# Fitting a helical minibinder to an Actinomadura DUF397 protein

How does a helix grip a surface that is mostly loops? This site on a DUF397 domain-containing protein from Actinomadura combines a few greasy strand residues, including a tryptophan, with loops carrying aspartates, an arginine and exposed backbone. A binder has to cover the nonpolar parts while satisfying the polar groups beside them.

The target: MGRLRIRSLKVGEDAYRWSAGHVHGPDGADCREVVRIARTGHRGRGLQVTFRPGRGLLVNDGYPMHDGLVWRAADDAPLNLHLPSVVRAVLDAAVERGWDTRSDLDLDGWELLDAVVARLPSAP

The starting binder, 87 residues long: SPVEEFEKLLKYLQTGKVPDEEHIEIAKRMFDLVMEGIEKDVLTKKILLKNMKGLVPLYDEAKNPEVKKATKNVIDLNMSYYAKLQQ

Predicted starting complex, target first:
């Protein structure tokens, strides 16, 4: 289990806590990147967005290279889940899909990815 | 140059006619070439992306776990350095 660094994110008057981390199953299998976002003070899990590896769907799983990168190989660039702007885009995309910001919800990150990318600035 | 040699090795792997043991040796060489490119500061984000895009089909199609692992190590190295260049 990589180290979890809990960060803050403010959206207007609303405050959220978030983290992004690499998670393994019991035998080192089932590696995935997980973004968690919840209102500050929320007692439950909040929103959990999971990116699992698959064909053309890459997560960096090398130790000690837990750098928060997920990459759909058809895309032009990897997405860095450690960046606050990316996490904000994840939050906004989840809300657009109906997350009420106060409940627990699990989403597939790859299914959310197009909406996330659409909310990010184009290359400089 | 390490970039040019990497590209030549990638094209060779992409022929689909490389035995598993040779693929593993080549992937290890490719890993070293990326490390050399990092040291010499000749790897751009564009080059790293091209390297990764070329390797993904080889990784996806490989049946041998050792081939898959050796290939993935090269992908992960390129991806991690790409992240460092984004900052």
């Amino acid at each position: 289990m990589g180290r979890l660094r809990i960060r803050s994110l403010k959206v207007g008057e609303d405050a959220y806590r978030w983290s992004a981390g690499h998670v393994h199953g019991p035998d080192g299998a089932d590696c995935r990147e997980v973004v968690r976002i919840a209102r500050t003070g929320h007692r439950g899990r909040g929103l959990q967005v999971t990116f699992r590896p698959g064909r053309g769907l890459l997560v960096n799983d090398g130790y000690p290279m837990h750098d928060g990168l997920v990459w759909r190989a058809a895309d032009d660039a990897p997405l860095n889940l450690h960046l606050p702007s990316v996490v904000r885009a994840v939050l906004d995309a989840a809300v657009e899909r109906g997350w009420d910001t106060r409940s627990d919800l699990d989403l597939d990150g790859w299914e959310l990815l197009d909406a996330v990318v659409a909310r990010l600035p184009s290359a400089p | 140059s390490p970039v040019e040699e990497f590209e030549k090795l990638l094209k060779y792997l992409q022929t689909g006619k490389v035995p598993d043991e040779e693929h593993i040796e080549i992937a290890k060489r490719m890993f070293d070439l990326v490390m050399e490119g990092i040291e010499k500061d000749v790897l751009t984000k564009k080059i790293l992306l091209k390297n990764m895009k070329g390797l993904v089909p080889l990784y996806d199609e490989a049946k041998n776990p050792e081939v898959k692992k050796a290939t993935k190590n090269v992908i992960d190295l390129n991806m991690s350095y790409y992240a460092k260049l984004q900052q």

All structures and binding outcomes here are computational estimates, and none has been measured.

The binder faces the target with helices 3 and 4. Each variant is built on the best design so far, the incumbent, and compared with it. Edits always refer to binder residues.

## 1. K72N

In this binder, K72N is predicted to reduce binding sharply. The original lysine, on helix 4, lies against target L58, hydrogen-bonds to the backbone of target V59 and forms a salt bridge with target D61. Asparagine only grazes L58 and D61, probably because it lacks both the reach and the charge. The edit is dropped.

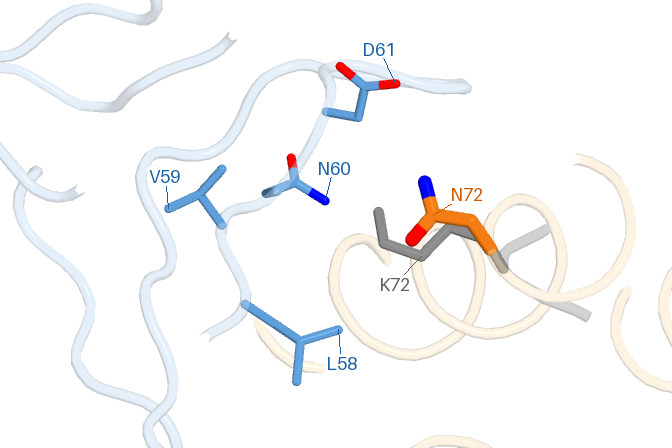
K72N near target L58, V59 and D61, with the old side chain in gray, the new one in orange and target residues in blue. In every panel, a dashed line is a polar contact in that particular model; the description keeps to bonds found in a majority of the models.

## 2. S80H

With S80H, the binder likely ranks alongside the incumbent. The helix 4 serine hydrogen-bonds to target N60 and D67. Histidine keeps the D67 bond and swaps the other for contact with target P64, apparently an even trade. Serine stays.

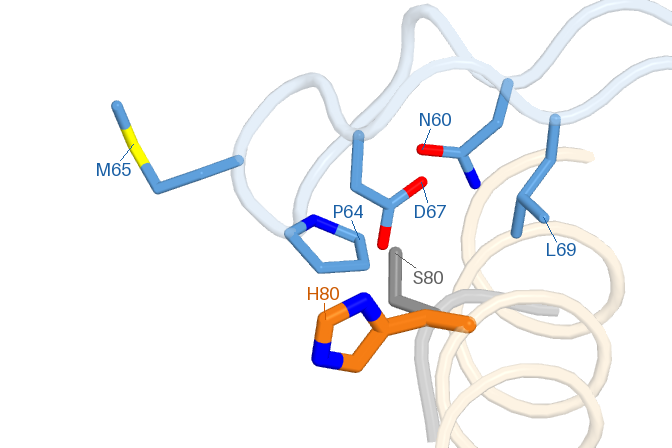
S80H with target N60, P64 and D67.

## 3. K72L+S80F

The predicted outcome of K72L+S80F is a less stable complex. Leucine loses the lysine's polar bonds and only brushes target L58. Phenylalanine gives up the serine's hydrogen bonds and rests on target M65. The new nonpolar contact seems not to repay those losses, though the two edits cannot be judged separately. Neither is kept.

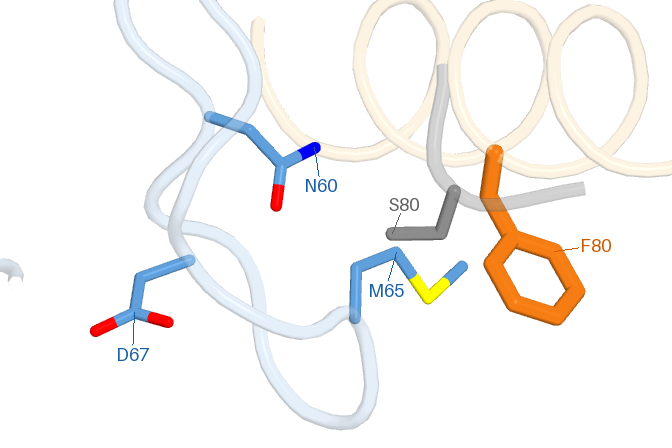
S80F with target N60, M65 and D67.

## 4. D60P+E61A

D60P+E61A is expected to weaken binding. On helix 3, binder D60 lies against target R55, bonds to it through its own backbone and also hydrogen-bonds to the backbone of target G56. Binder E61 forms a salt bridge with R55. Neither replacement holds a steady contact, so this loop appears to lose its tether, and proline may also strain the helix. Both acids stay.

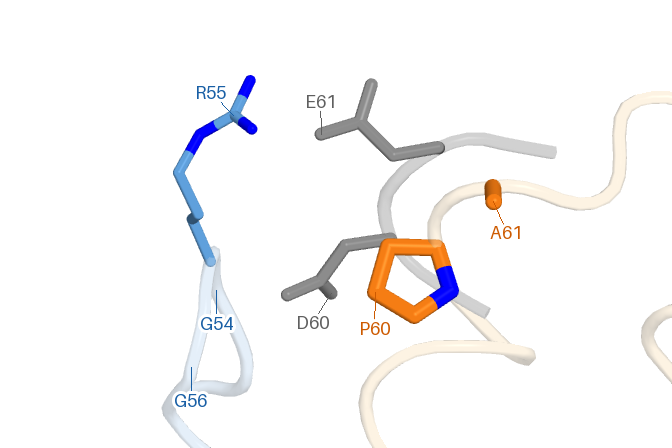
D60P+E61A beside target G54, R55 and G56.

## 5. D76H

With D76H, predicted binding is about level with the incumbent's. Binder D76, on helix 4, touches target N60 and bonds to it through the backbone, but sits near the like charge of target D61. Histidine removes that repulsion and still touches N60, while the backbone bond disappears, as does the bond from binder K72 to target V59. Gains and losses may cancel, and the edit is not adopted.

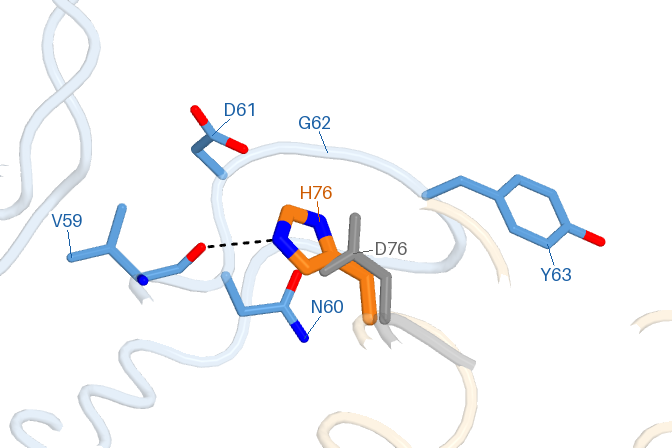
D76H with target V59, N60 and D61.

## 6. D60W+K72V

D60W+K72V destabilizes the modelled complex severely. It replaces the aspartate that holds the target's R55 loop and the lysine that pairs with target D61. No reliable pose emerges, so the new contacts are unknown, but losing polar anchors on both helices is a plausible cause. The incumbent stands.

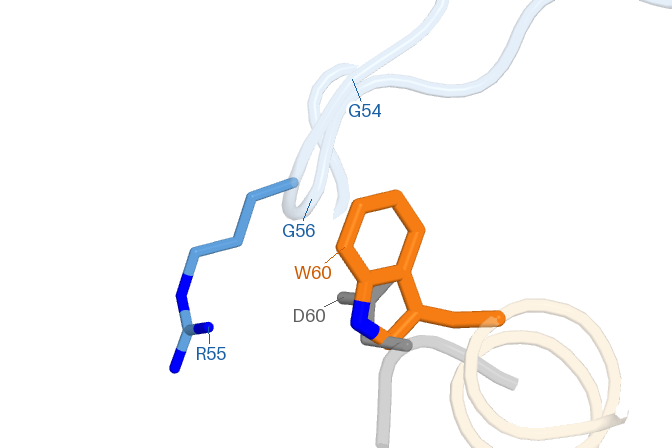
D60W near target G54, R55 and G56.

## 7. M79R

In this binder, M79R brings a large predicted drop in binding. The helix 4 methionine nestles against target N60, L69 and W71. Arginine hydrogen-bonds to N60 and makes a salt bridge with target D67, but leaves L69 and W71. New polar bonds seem a poor substitute for covering that greasy patch, and methionine is retained.

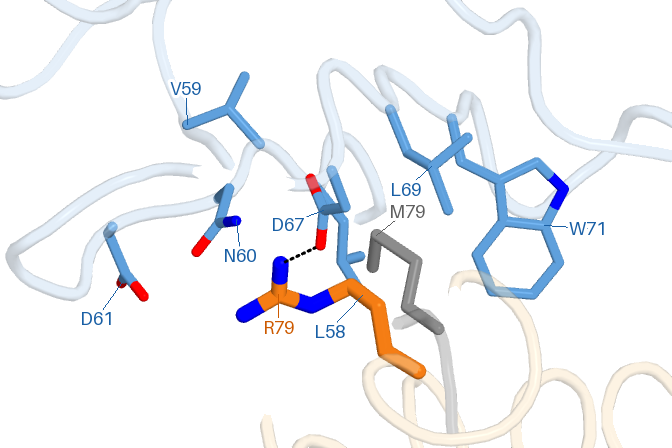
M79R among target N60, D67, L69 and W71.

## 8. M52L

With M52L, the binder likely falls below the incumbent. Both side chains touch target W71 from helix 3, so the direct contact explains little. Nearby, binder K53 loses its bond to the backbone of target D75, and binder Y59 leaves target L58. Branched leucine may seat the helix differently from flexible methionine. The edit is discarded.

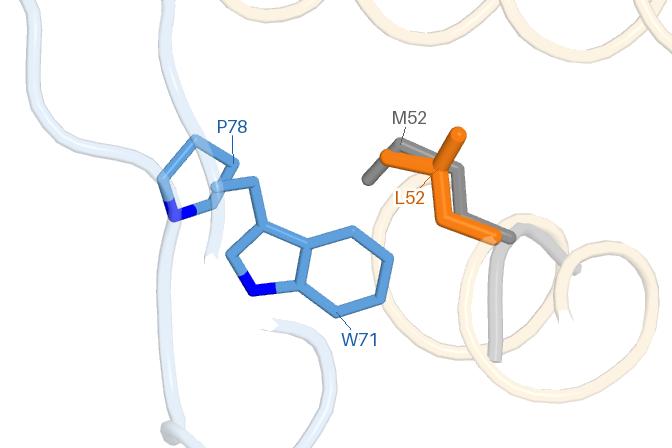
M52L with target W71 and P78.

## 9. D60E+K72E

For D60E+K72E, the prediction is a destabilized complex. Glutamate at binder position 60 still touches target R55 and bonds to the G56 backbone, and it adds a salt bridge with R55. Glutamate at 72 makes no lasting contact and puts a negative charge where lysine paired with target D61. That reversal is the likelier culprit, although this variant does not isolate it. Neither edit goes forward.

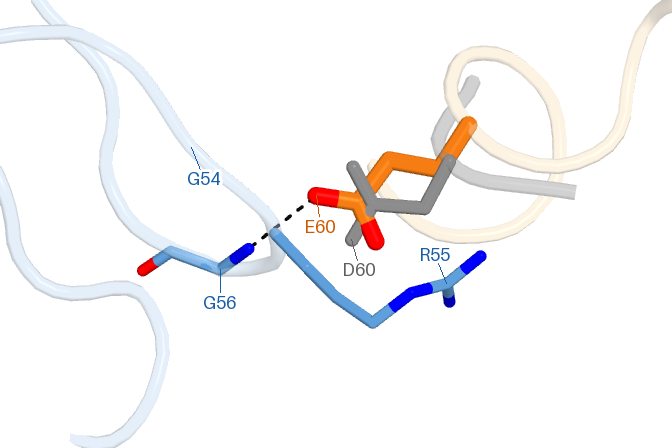
D60E beside target G54, R55 and G56.

## 10. M79E

M79E is predicted to cut binding drastically. The variant has no trustworthy pose to inspect. As with arginine, a charge replaces the methionine that covered target L69 and W71, and the cost of burying it there could explain the result. The edit is rejected.

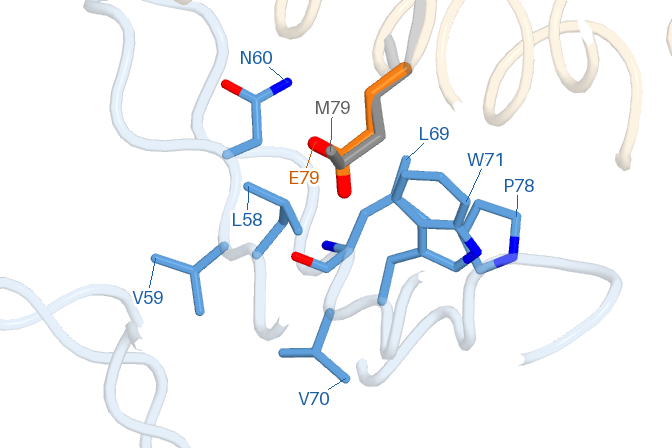
M79E laid onto the earlier design's pose, with target N60, L69 and W71.

## 11. A70L

With A70L, the binder likely ranks above the incumbent. Neither alanine nor leucine at this helix 4 position makes steady contact with the target. Elsewhere, binder K53 gains a salt bridge with target D76, but that bridge also appeared with D76H and D60E+K72E, which brought no improvement. Leucine might help the binder's own packing, though the contacts do not settle it. A70L joins the incumbent.

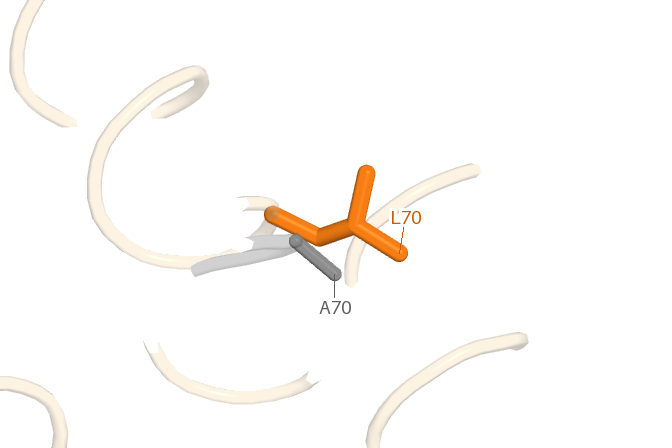
A70L, with no target residue close enough to be drawn.

## 12. Q86M

The computed outcome of Q86M is a more stable complex. Glutamine at the end of helix 4 only skims target P78, and methionine has no persistent contact, so the interface offers no clear explanation. Q86M is carried forward with A70L.

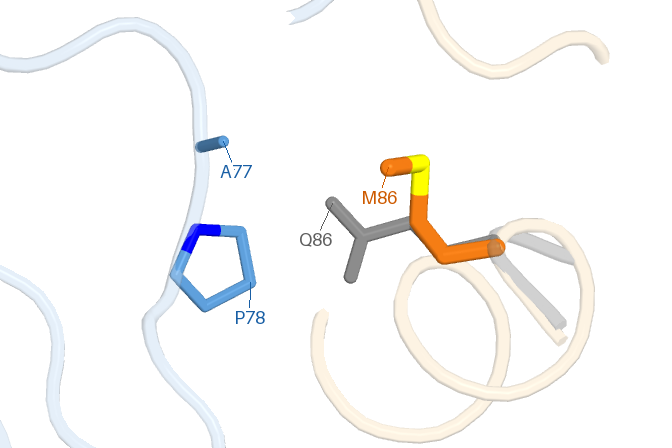
Q86M near target A77 and P78.

## 13. M79S

In this binder, M79S lowers predicted binding. The incumbent's methionine now touches target P78 as well as N60, L69 and W71. Serine exchanges all of this for a hydrogen bond to target D67, and binder L49 and K53 also come away from W71. Since an uncharged replacement loses too, methionine's nonpolar bulk probably matters in itself. It stays.

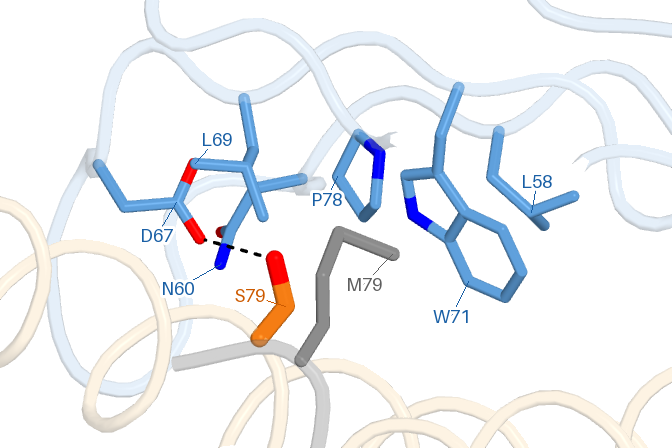
M79S with target D67, L69, W71 and P78.

## 14. E61R+D76W

With E61R+D76W, the binder is expected to rank far below the incumbent. No dependable pose is found. Arginine puts a positive charge where glutamate paired with target R55, and tryptophan may crowd the target loop from N60 to G62. Either could be responsible, and both are dropped.

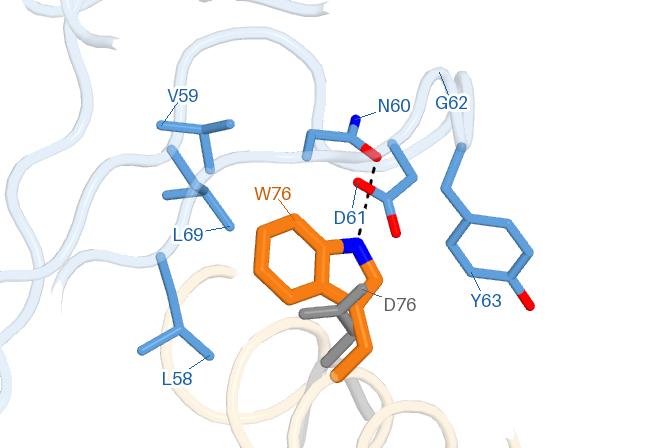
D76W with target N60, D61, G62 and Y63.

## 15. N73S+Y82M

N73S+Y82M stabilizes the modelled complex. On helix 4, serine gives up the asparagine's contact and hydrogen bond with target Y63. Methionine loses the tyrosine's bond to the backbone of target D76 but stays against target A77 and P78, and binder M86 now reaches A77. The end of the helix may fit this nonpolar spot better, though neither edit can take the credit alone. Both enter the incumbent.

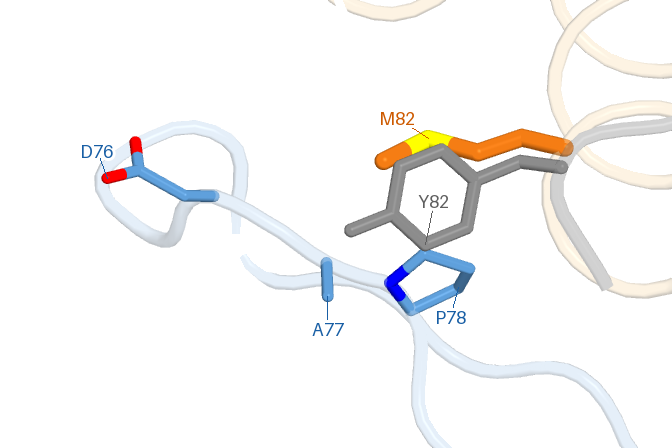
Y82M with target D76, A77 and P78.

## 16. D76V

D76V is predicted to reduce binding. In the incumbent, binder D76 engages target N60 and hydrogen-bonds to the backbone of target D61, despite their like charges. Valine abandons both for target P64. Histidine, which made little difference earlier, stayed against N60, suggesting that this contact matters more than the charge. Valine's weak taste for helices may also contribute. Aspartate remains.

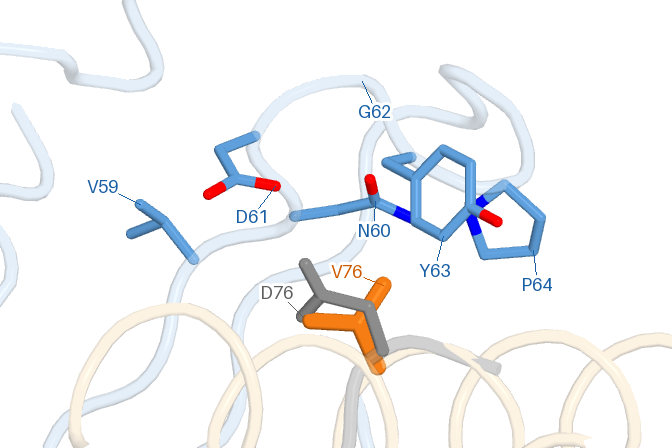
D76V with target N60, D61 and P64.

## 17. L49V

With L49V, the binder likely ranks beneath the incumbent. The helix 3 leucine spans target W71 and D76, whereas the shorter valine reaches only D76. Binder K53 and V56 also lose touch with W71, so a small trim seems to loosen the whole cluster around the tryptophan. Leucine is kept.

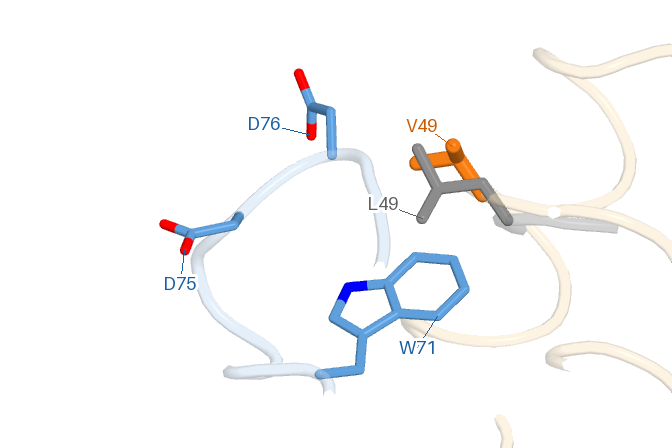
L49V with target W71, D75 and D76.

## The resulting design

The best design carries A70L+N73S+Y82M+Q86M. It is predicted to bind far better than the start, and its interface is modelled with confidence.

Its sequence: SPVEEFEKLLKYLQTGKVPDEEHIEIAKRMFDLVMEGIEKDVLTKKILLKNMKGLVPLYDEAKNPEVKKLTKSVIDLNMSYMAKLMQ

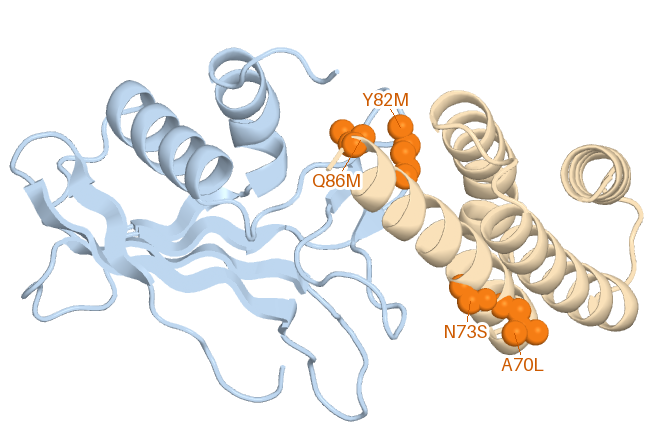
The whole final complex, with the target in pale blue, the binder in pale orange and side chains that differ from the start as orange spheres.

## What this target wants

The predictions favor a well-filled nonpolar center around target W71, supplied by binder L49, M52, V56, M79 and the stem of K53. Methionine at 79, which also covers target L69, fares better than a charged or small polar residue. Even conservative swaps, valine at 49 or leucine at 52, are disfavored.

Around that center, the predictions favor matched polar partners. Binder K72 offers the length and positive charge to reach target V59 and D61. Acids at binder 60 and 61 suit the target's R55 loop, although they were only changed in paired edits. Binder 76 accepts aspartate or histidine against target N60, and binder 80 accepts serine or histidine.

The predicted gains all come from helix 4 positions outside this core: leucine at 70, methionine at 86, and serine at 73 together with methionine at 82. In the final model, the two methionines lie against the target's A77–P78 loop. The pattern favors tuning these margins while avoiding charge in the greasy center, thinner cover over target W71, or the loss of the polar anchors on either side.